Researcher: The site on this dynein light chain from Ascaridoidea is largely helical, with hydrophobic side chains set among charged ones. How does a nanobody cover the greasy parts without burying charges that have no partner?

The target sequence is: MEQKLRVSLTVSKMTSDMEQDAIACAKIAAVKYQSKSDIAAYVREQFDKRYMPRWHCIVADDFGYSVVPDPMNYICFELGSYGVLLFKSG

The starting nanobody is: QVQLVESGGGVVQAGGSLRLSCAASGSNYVLIFMAWYRQAPGNVRRLVAAIPSASGATNYEDSVRGRFTISRDNAENTVSLQMNSLKPEDTAIYYCNVNYYDRVTKEYEESWGQGTQVTVSS

Structure prediction before any mutation:
């Protein structure tokens, strides 16, 4: 039985549709993949395909960050014990 | 809370087809994605296919890619799984799953169907 993964938004600077896509991508990836690297790669690849490159994604238990995203292309949220940062820059 | 109504399971010969359907109901929620899982005897429940409610890519377990198709009817909040070229190893209880945001509790939640048996005979 797969564990329920709780979602908590930390920051969202993107459209409602993009926000839903980010959460869906991350939850699906977390069900499919064990590795944090694979989860991050899946989410980034989906966003590159859907919303044009260049997206970047970090998945880790705990991290600090400082980024300068393109406007309206930025989300950070918790998924279970993971932090997920997803943004477009470049 | 989102309630799920599943249908479409049954017994079919190998090589045959079945179509599963699942309708999500209730109010005050936003669907995030809908999915089908399956659980074979003695095994854990595993993802078969998922479809985001917004415009995202469908996802399939490798063993069903090219044979199963997940689709969604936005007007009815219904997800379907068209299962073609069925094999005995597809025999399992199939569960509908929805992930949603509950507007009342302001929490991301999931709900499960009761499961529907699919049996593929050789």
């Amino acid at each position: 039985m797969e564990q329920k993964l709780r979602v908590s938004l930390t920051v969202s600077k993107m459209t409602s549709d993009m926000e839903q896509d980010a959460i869906a991508c991350a939850k699906i990836a977390a069900v499919k993949y064990q590795s944090k690297s694979d989860i991050a790669a899946y989410v980034r690849e989906q966003f590159d395909k859907r919303y044009m490159p260049r997206w970047h994604c970090i998945v880790a238990d705990d991290f600090g960050y400082s980024v300068v995203p393109d406007p309206m292309n930025y989300i950070c949220f918790e998924l279970g014990s993971y932090g997920v940062l997803l943004f477009k820059s470049g | 809370q989102v309630q799920l109504v599943e249908s479409g399971g049954g017994v079919v010969q190998a090589g045959g087809s079945l179509r599963l359907s699942c309708a999500a109901s209730g109010s005050n929620y936003v669907l995030i994605f809908m999915a089908w899982y399956r659980q074979a005897p003695g095994n854990v429940r595993r993802l078969v296919a998922a479809i985001p409610s917004a415009s995202g890519a469908t996802n399939y377990e490798d063993s069903v890619r090219g044979r199963f198709t997940i689709s969604r009817d936005n007007a009815e909040n219904t997800v379907s799984l068209q299962m073609n070229s069925l094999k005995p190893e597809d025999t399992a209880i199939y569960y509908c799953n929805v992930n949603y945001y509950d507007r009342v509790t302001k929490e991301y939640e999931e709900s499960w169907g009761q499961g529907t048996q699919v049996t593929v005979s050789s």

Modeller: Every structure and effect on binding here comes from computation, not measurement. Each variant is compared with the template, the best design so far. Numbering is sequential along each chain, not an antibody scheme, and all substitutions are in the binder.

Researcher: What does Y108W in CDR3 do?

Modeller: It scores below the starting design, which remains the template. Tryptophan offers a larger ring system and lacks tyrosine's hydroxyl, but neither design is placed reliably on the target, so contacts cannot explain the difference.

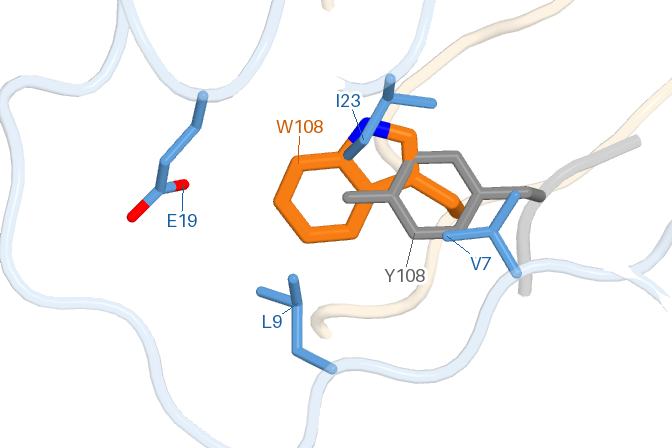
Y108W with target V7, L9, E19 and I23, showing the old side chain in gray, the new in orange and target residues in blue. Each close-up shows one of several predicted models, with close polar atoms joined by dashes; the discussion ignores those that don't recur across predictions.

Researcher: And G56A in CDR2?

Modeller: The modelled interface improves, and A56 joins the template. The binder now has a credible pose, although A56 only grazes target R50. Alanine allows fewer backbone conformations than glycine, so the gain may come from a steadier loop.

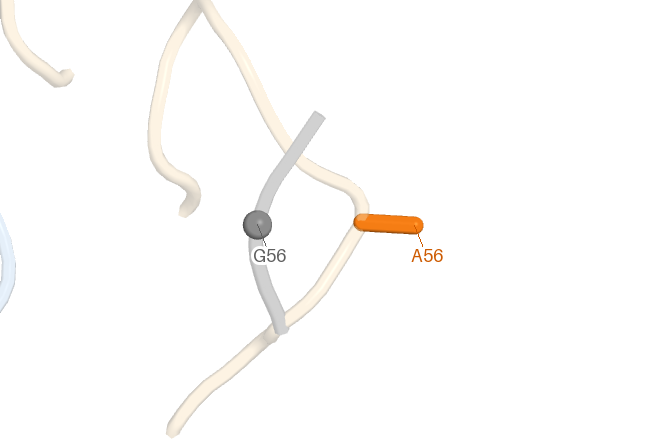
G56A, with the old binder laid onto the new pose and no target residue near enough to draw.

Researcher: What about S55W next door?

Modeller: It is predicted to bind more weakly, so serine stays. S55 hydrogen-bonds to target D21, whereas tryptophan rests against target R50. Binder Y108 gains contacts with target L9 and E19, but binder I32 and P52 lose their packing on target I23 and A24, respectively. Fitting the large ring into this template seems to cost more than it returns.

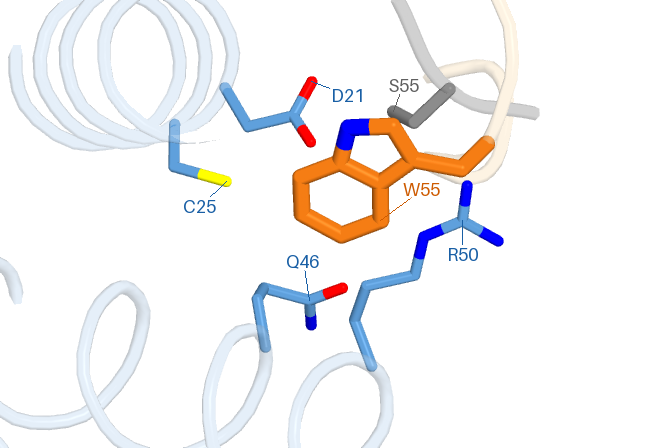
S55W with target D21, C25, Q46 and R50.

Researcher: How does E109Q in CDR3 fare?

Modeller: The substitution is predicted to be harmful and is dropped. E109 forms a salt bridge with target K4, while glutamine, similar in size but neutral, finds no lasting contact. The charge is probably what matters.

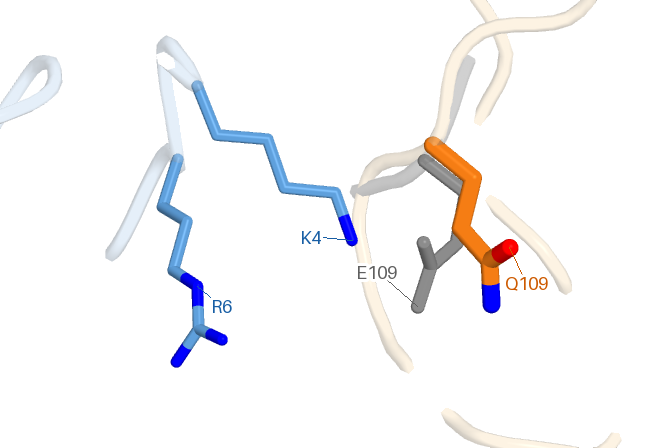
E109Q with target K4 and R6.

Researcher: What happens with P52A in CDR2?

Modeller: This variant is predicted to bind better and becomes the template. Proline lies against target A24, while alanine only brushes target D21 and A24, and binder V30 gains packing on target Q20. Since direct contact at 52 shrinks, removing the rigid ring may help by letting the loop settle differently.

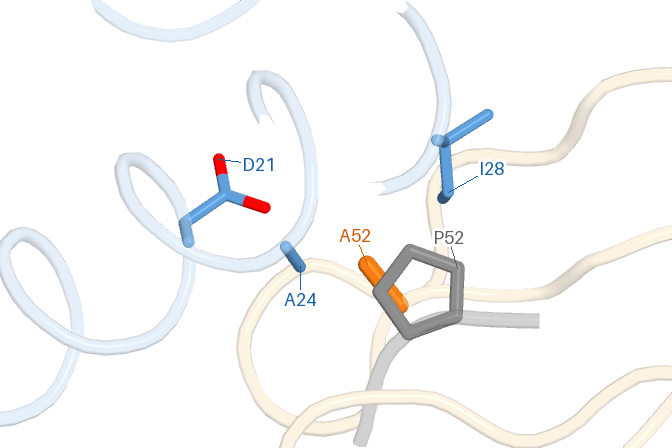
P52A with target D21, A24 and I28.

Researcher: And I32H in CDR1?

Modeller: The modelled interface deteriorates sharply, and the template keeps I32. Isoleucine fits against target Q20, I23 and A24, but the histidine variant has no dependable pose. A polar ring may suit this partly hydrophobic patch less well than a branched hydrocarbon.

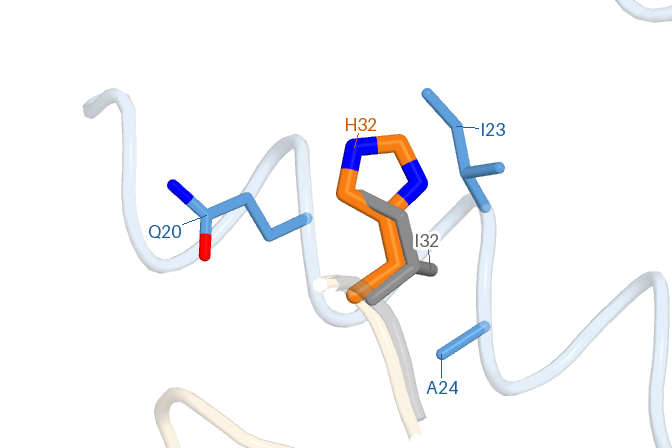
I32H with target Q20, I23 and A24.

Researcher: What does S55K do in CDR2?

Modeller: It scores far below the template and is discarded. Serine hydrogen-bonds to target D21 and touches target R50; with lysine, the binder's placement is uncertain. Lysine could in principle pair with D21, but repulsion from R50 may outweigh that.

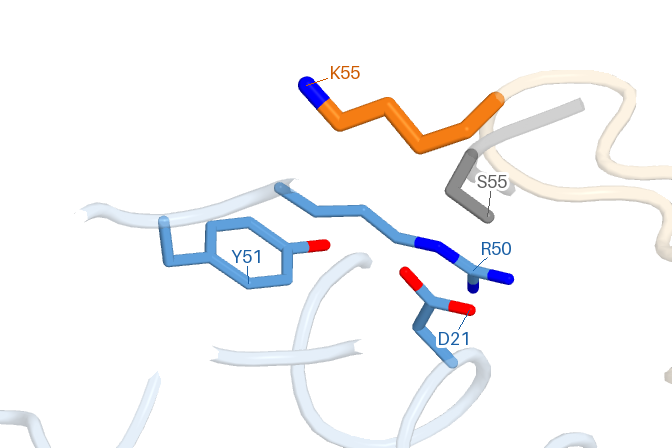
S55K with target D21, R50 and Y51.

Researcher: What about F33S in CDR1 together with A57Y in CDR2?

Modeller: That variant is predicted to bind much worse, and neither substitution is kept. In the template, F33 covers target A24, K27 and I28, while A57 has no persistent contact. The variant cannot be placed with confidence. Losing the phenyl ring is a plausible cause, but added bulk at 57 could also contribute.

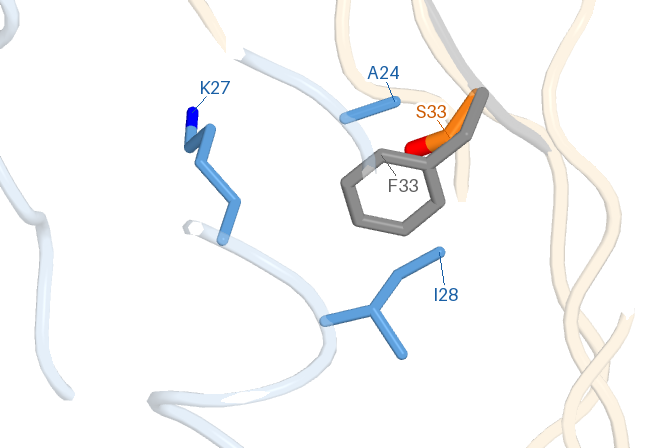
F33S with target A24, K27 and I28, the variant laid onto the earlier design's pose.

Researcher: How does S55W fare on the present template?

Modeller: It is predicted to bind much more tightly and is carried forward. In place of serine's hydrogen bond to target D21 and contact with R50, the indole nestles against target D21, C25, Q46, F47 and R50, spanning two helical segments. The pose shifts: binder F33 reaches target V31, and binder A52 settles on target A24 and I28. Meanwhile binder V30 leaves target Q20, and binder I32 and F33 leave target A24.

Only P52A distinguishes this variant from the earlier tryptophan one. Alanine at 52 apparently gives the loop the room or freedom to seat the ring.

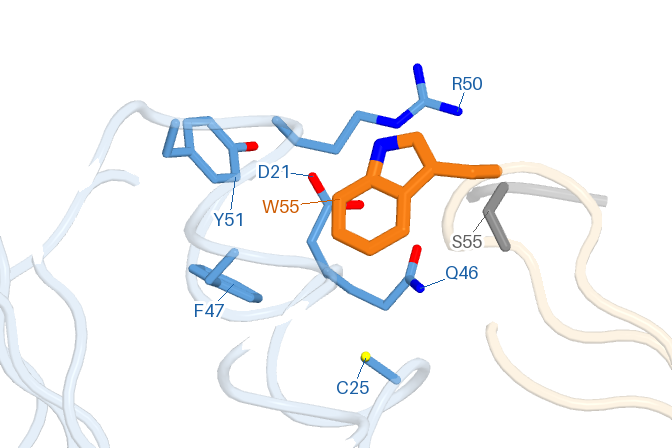
S55W with target D21, C25, Q46, F47, R50 and Y51, the old binder laid onto the new pose.

Researcher: And I32H with W55 in place?

Modeller: The variant scores far below the template, so I32 stays. Isoleucine contacts target Q20 and I23, while histidine hydrogen-bonds to target Q20 and K27 and lies against I23, A24 and K27. Binder V30 regains target Q20, but binder Y108 loses its packing on target E19 and Q20. That loss, or the cost of stripping water from polar groups, may outweigh the new bonds.

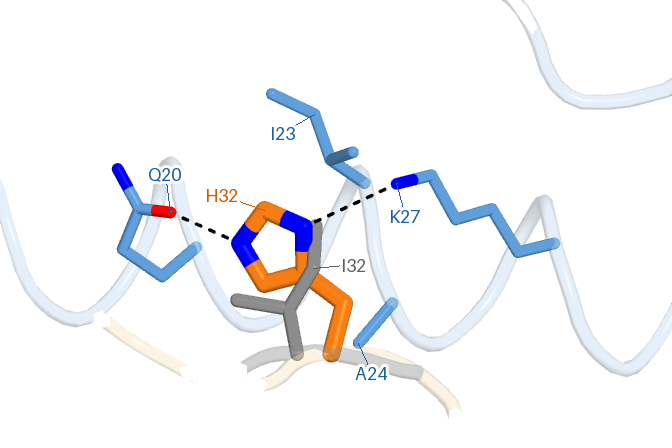
I32H with target Q20, I23, A24 and K27.

Researcher: What does N28D in CDR1 do?

Modeller: It is predicted to be harmless but no help, and the template is unchanged. Neither residue keeps in contact with the target, which probably explains why the added charge matters so little.

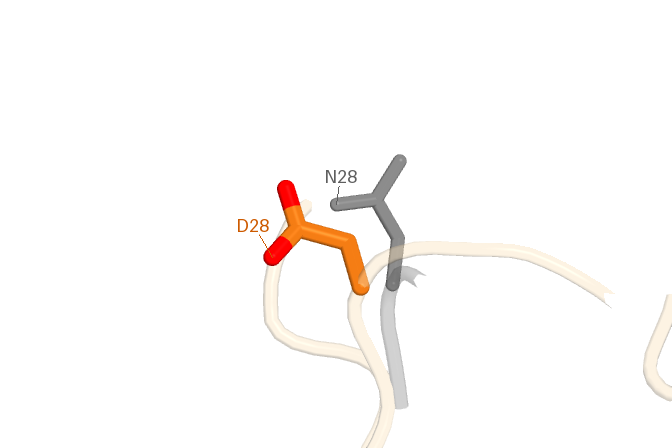
N28D, with no target residue near enough to draw.

Researcher: What about F33S alone?

Modeller: The modelled interface deteriorates greatly, and F33 is retained. Its ring lies across target K27, I28 and V31, and with serine no reliable pose emerges. A small polar group presumably cannot cover those hydrophobic side chains and the lysine's hydrocarbon stem.

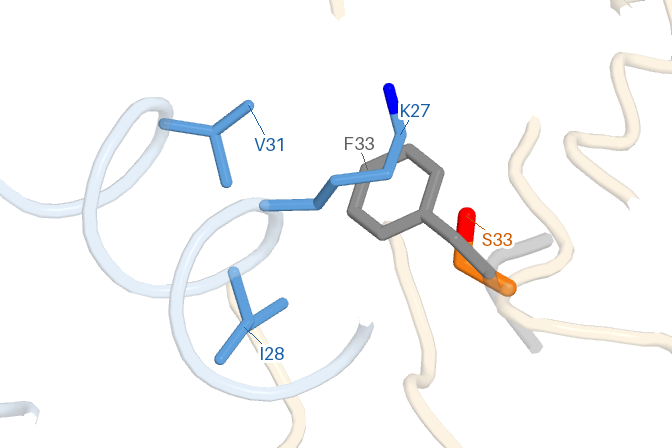
F33S with target K27, I28 and V31, the variant laid onto the earlier design's pose.

Researcher: And V30T in CDR1 combined with W55S in CDR2?

Modeller: This variant is predicted to bind more weakly and is set aside. Threonine presses against target Q20, which valine only skims. Serine recovers its hydrogen bond to target D21 and still touches R50, but gives up C25, Q46 and F47. As the pose shifts, binder I32 and F33 return to target A24 and binder A50 meets target I28, while binder A52 loses its packing and F33 leaves target V31. The missing indole is the likely cause, though V30T's own effect is not isolated.

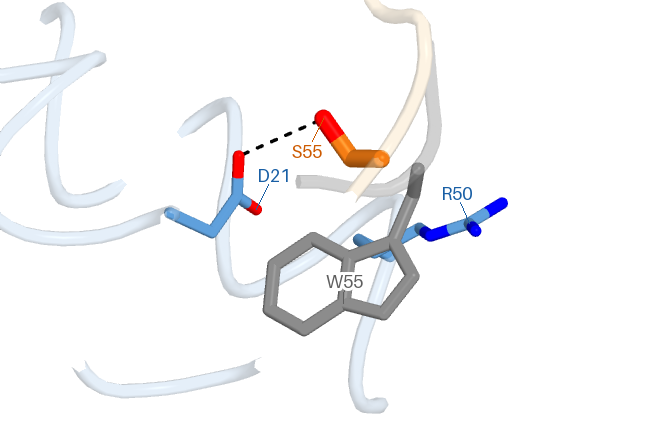
W55S with target D21 and R50, the old binder laid onto the new pose.

Researcher: What about I32H in CDR1 with N59H in CDR2?

Modeller: The pair scores above the template, and both are carried forward. H32 trades isoleucine's contacts with target Q20 and I23 for packing on I23, A24 and K27, plus a hydrogen bond to K27. H59 keeps asparagine's contacts with target V31 and K32 and adds a hydrogen bond to the V31 backbone. Binder V30 also gains packing on target Q20.

I32H alone is predicted to be very harmful on the same template, so N59H makes the difference, perhaps by anchoring that edge of the interface. Whether N59H would help without H32 is unknown.

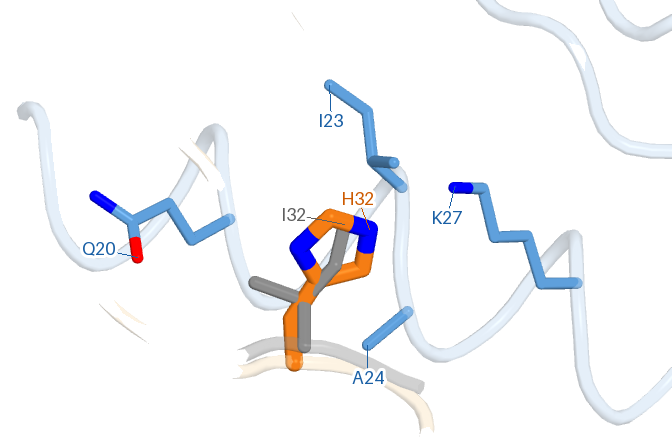
I32H with target Q20, I23, A24 and K27.

Researcher: How do A54N in CDR2 and Y108R in CDR3 fare together?

Modeller: They are predicted to be very harmful, and neither is adopted. A54 sits against target A24 and C25, while Y108 covers target V7, L9 and I23 and hydrogen-bonds to E19. The variant lacks a trustworthy pose. Asparagine may crowd the helix, or arginine may put charge on a hydrophobic patch; the effects cannot be separated.

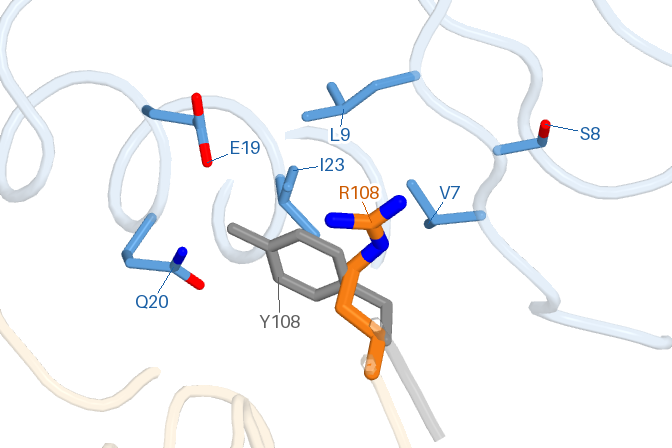
Y108R with target V7, S8, L9, E19, Q20 and I23.

Researcher: What does F33G in CDR1 do?

Modeller: It is predicted to bind far more weakly, so F33 stays. The ring now contacts target L5, K27, I28 and V31, whereas glycine leaves the pose unresolved. As with serine, lost hydrophobic coverage is the likely reason.

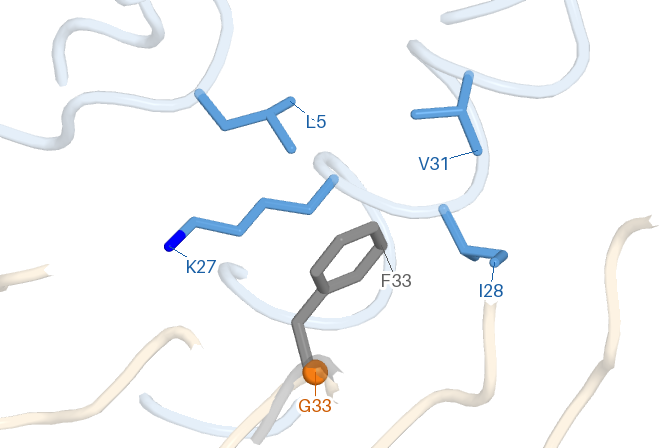
F33G with target L5, K27, I28 and V31, the variant laid onto the earlier design's pose.

Researcher: And S53F in CDR2 with N99T in CDR3?

Modeller: The modelled interface deteriorates severely, and the template stands. S53 only grazes target A24, N99 hydrogen-bonds to target K27, and the variant has no convincing placement. Phenylalanine may be too bulky, or threonine too short to reach the lysine, but neither is assessed alone.

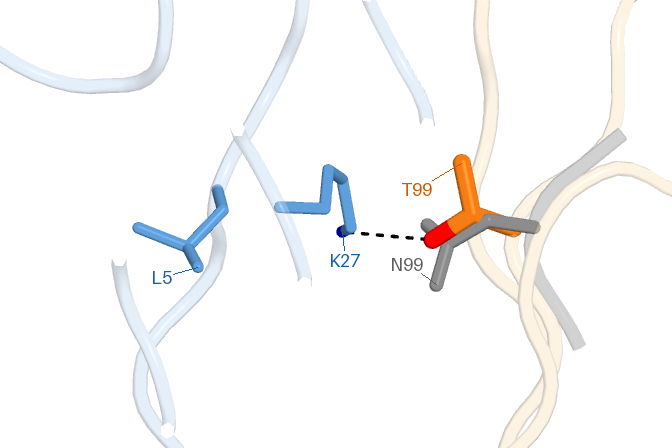
N99T with target L5 and K27.

Researcher: What about A52L in CDR2?

Modeller: It is predicted to bind much worse, and alanine remains. Leucine keeps alanine's contacts with target A24 and I28 and adds C25. Binder H32 gains a hydrogen bond to target Q20, and binder A50 meets target I28. However, binder A54 loses target A24 and C25, and binder F33 loses target V31. The larger side chain seems to win contact by displacing its neighbours.

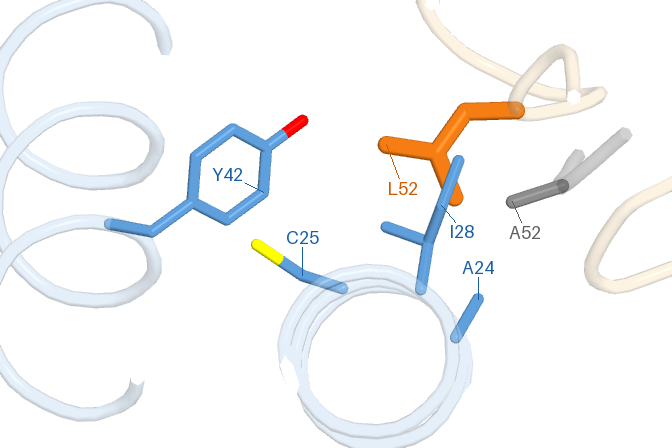
A52L with target A24, C25, I28 and Y42.

Researcher: Which design is best overall?

Modeller: The one carrying I32H, P52A, S55W, G56A and N59H. It is predicted to bind far better than the start, with a confidently modelled interface.

Its sequence is: QVQLVESGGGVVQAGGSLRLSCAASGSNYVLHFMAWYRQAPGNVRRLVAAIASAWAATHYEDSVRGRFTISRDNAENTVSLQMNSLKPEDTAIYYCNVNYYDRVTKEYEESWGQGTQVTVSS

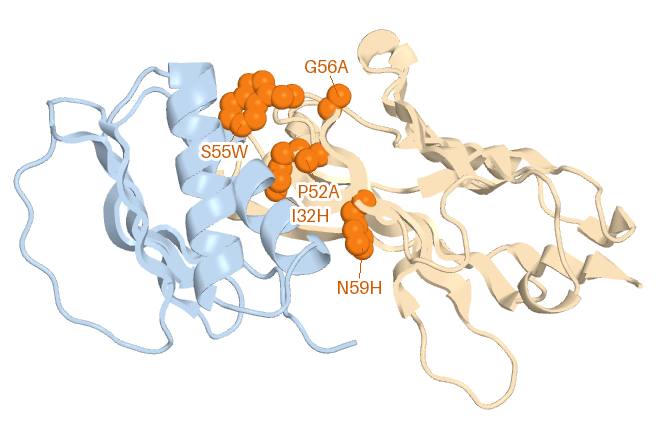
The final complex, with the target pale blue, the binder pale orange and side chains that differ from the start as orange spheres.

Researcher: So what does this target want from a binder?

Modeller: The predictions favor aromatic side chains over its hydrophobic patches: binder F33 across target L5, K27, I28 and V31, binder W55 between the helices near target C25 and F47, and binder Y108 over target V7, L9 and I23. They favor alanine at binder 52 and 56, and possibly a small residue at 54.

For polar partners, the preferred design has binder H32 and N99 bonding to target K27, binder H59 to the target V31 backbone and binder Y108 to target E19. It also keeps an acidic residue at binder 109.

The predictions argue against shrinking binder F33, putting proline or leucine at 52, lysine at 55 or tryptophan at 108, and introducing H32 without H59. Even W55 is favored only once A52 is present, so each side chain needs to be judged alongside the others.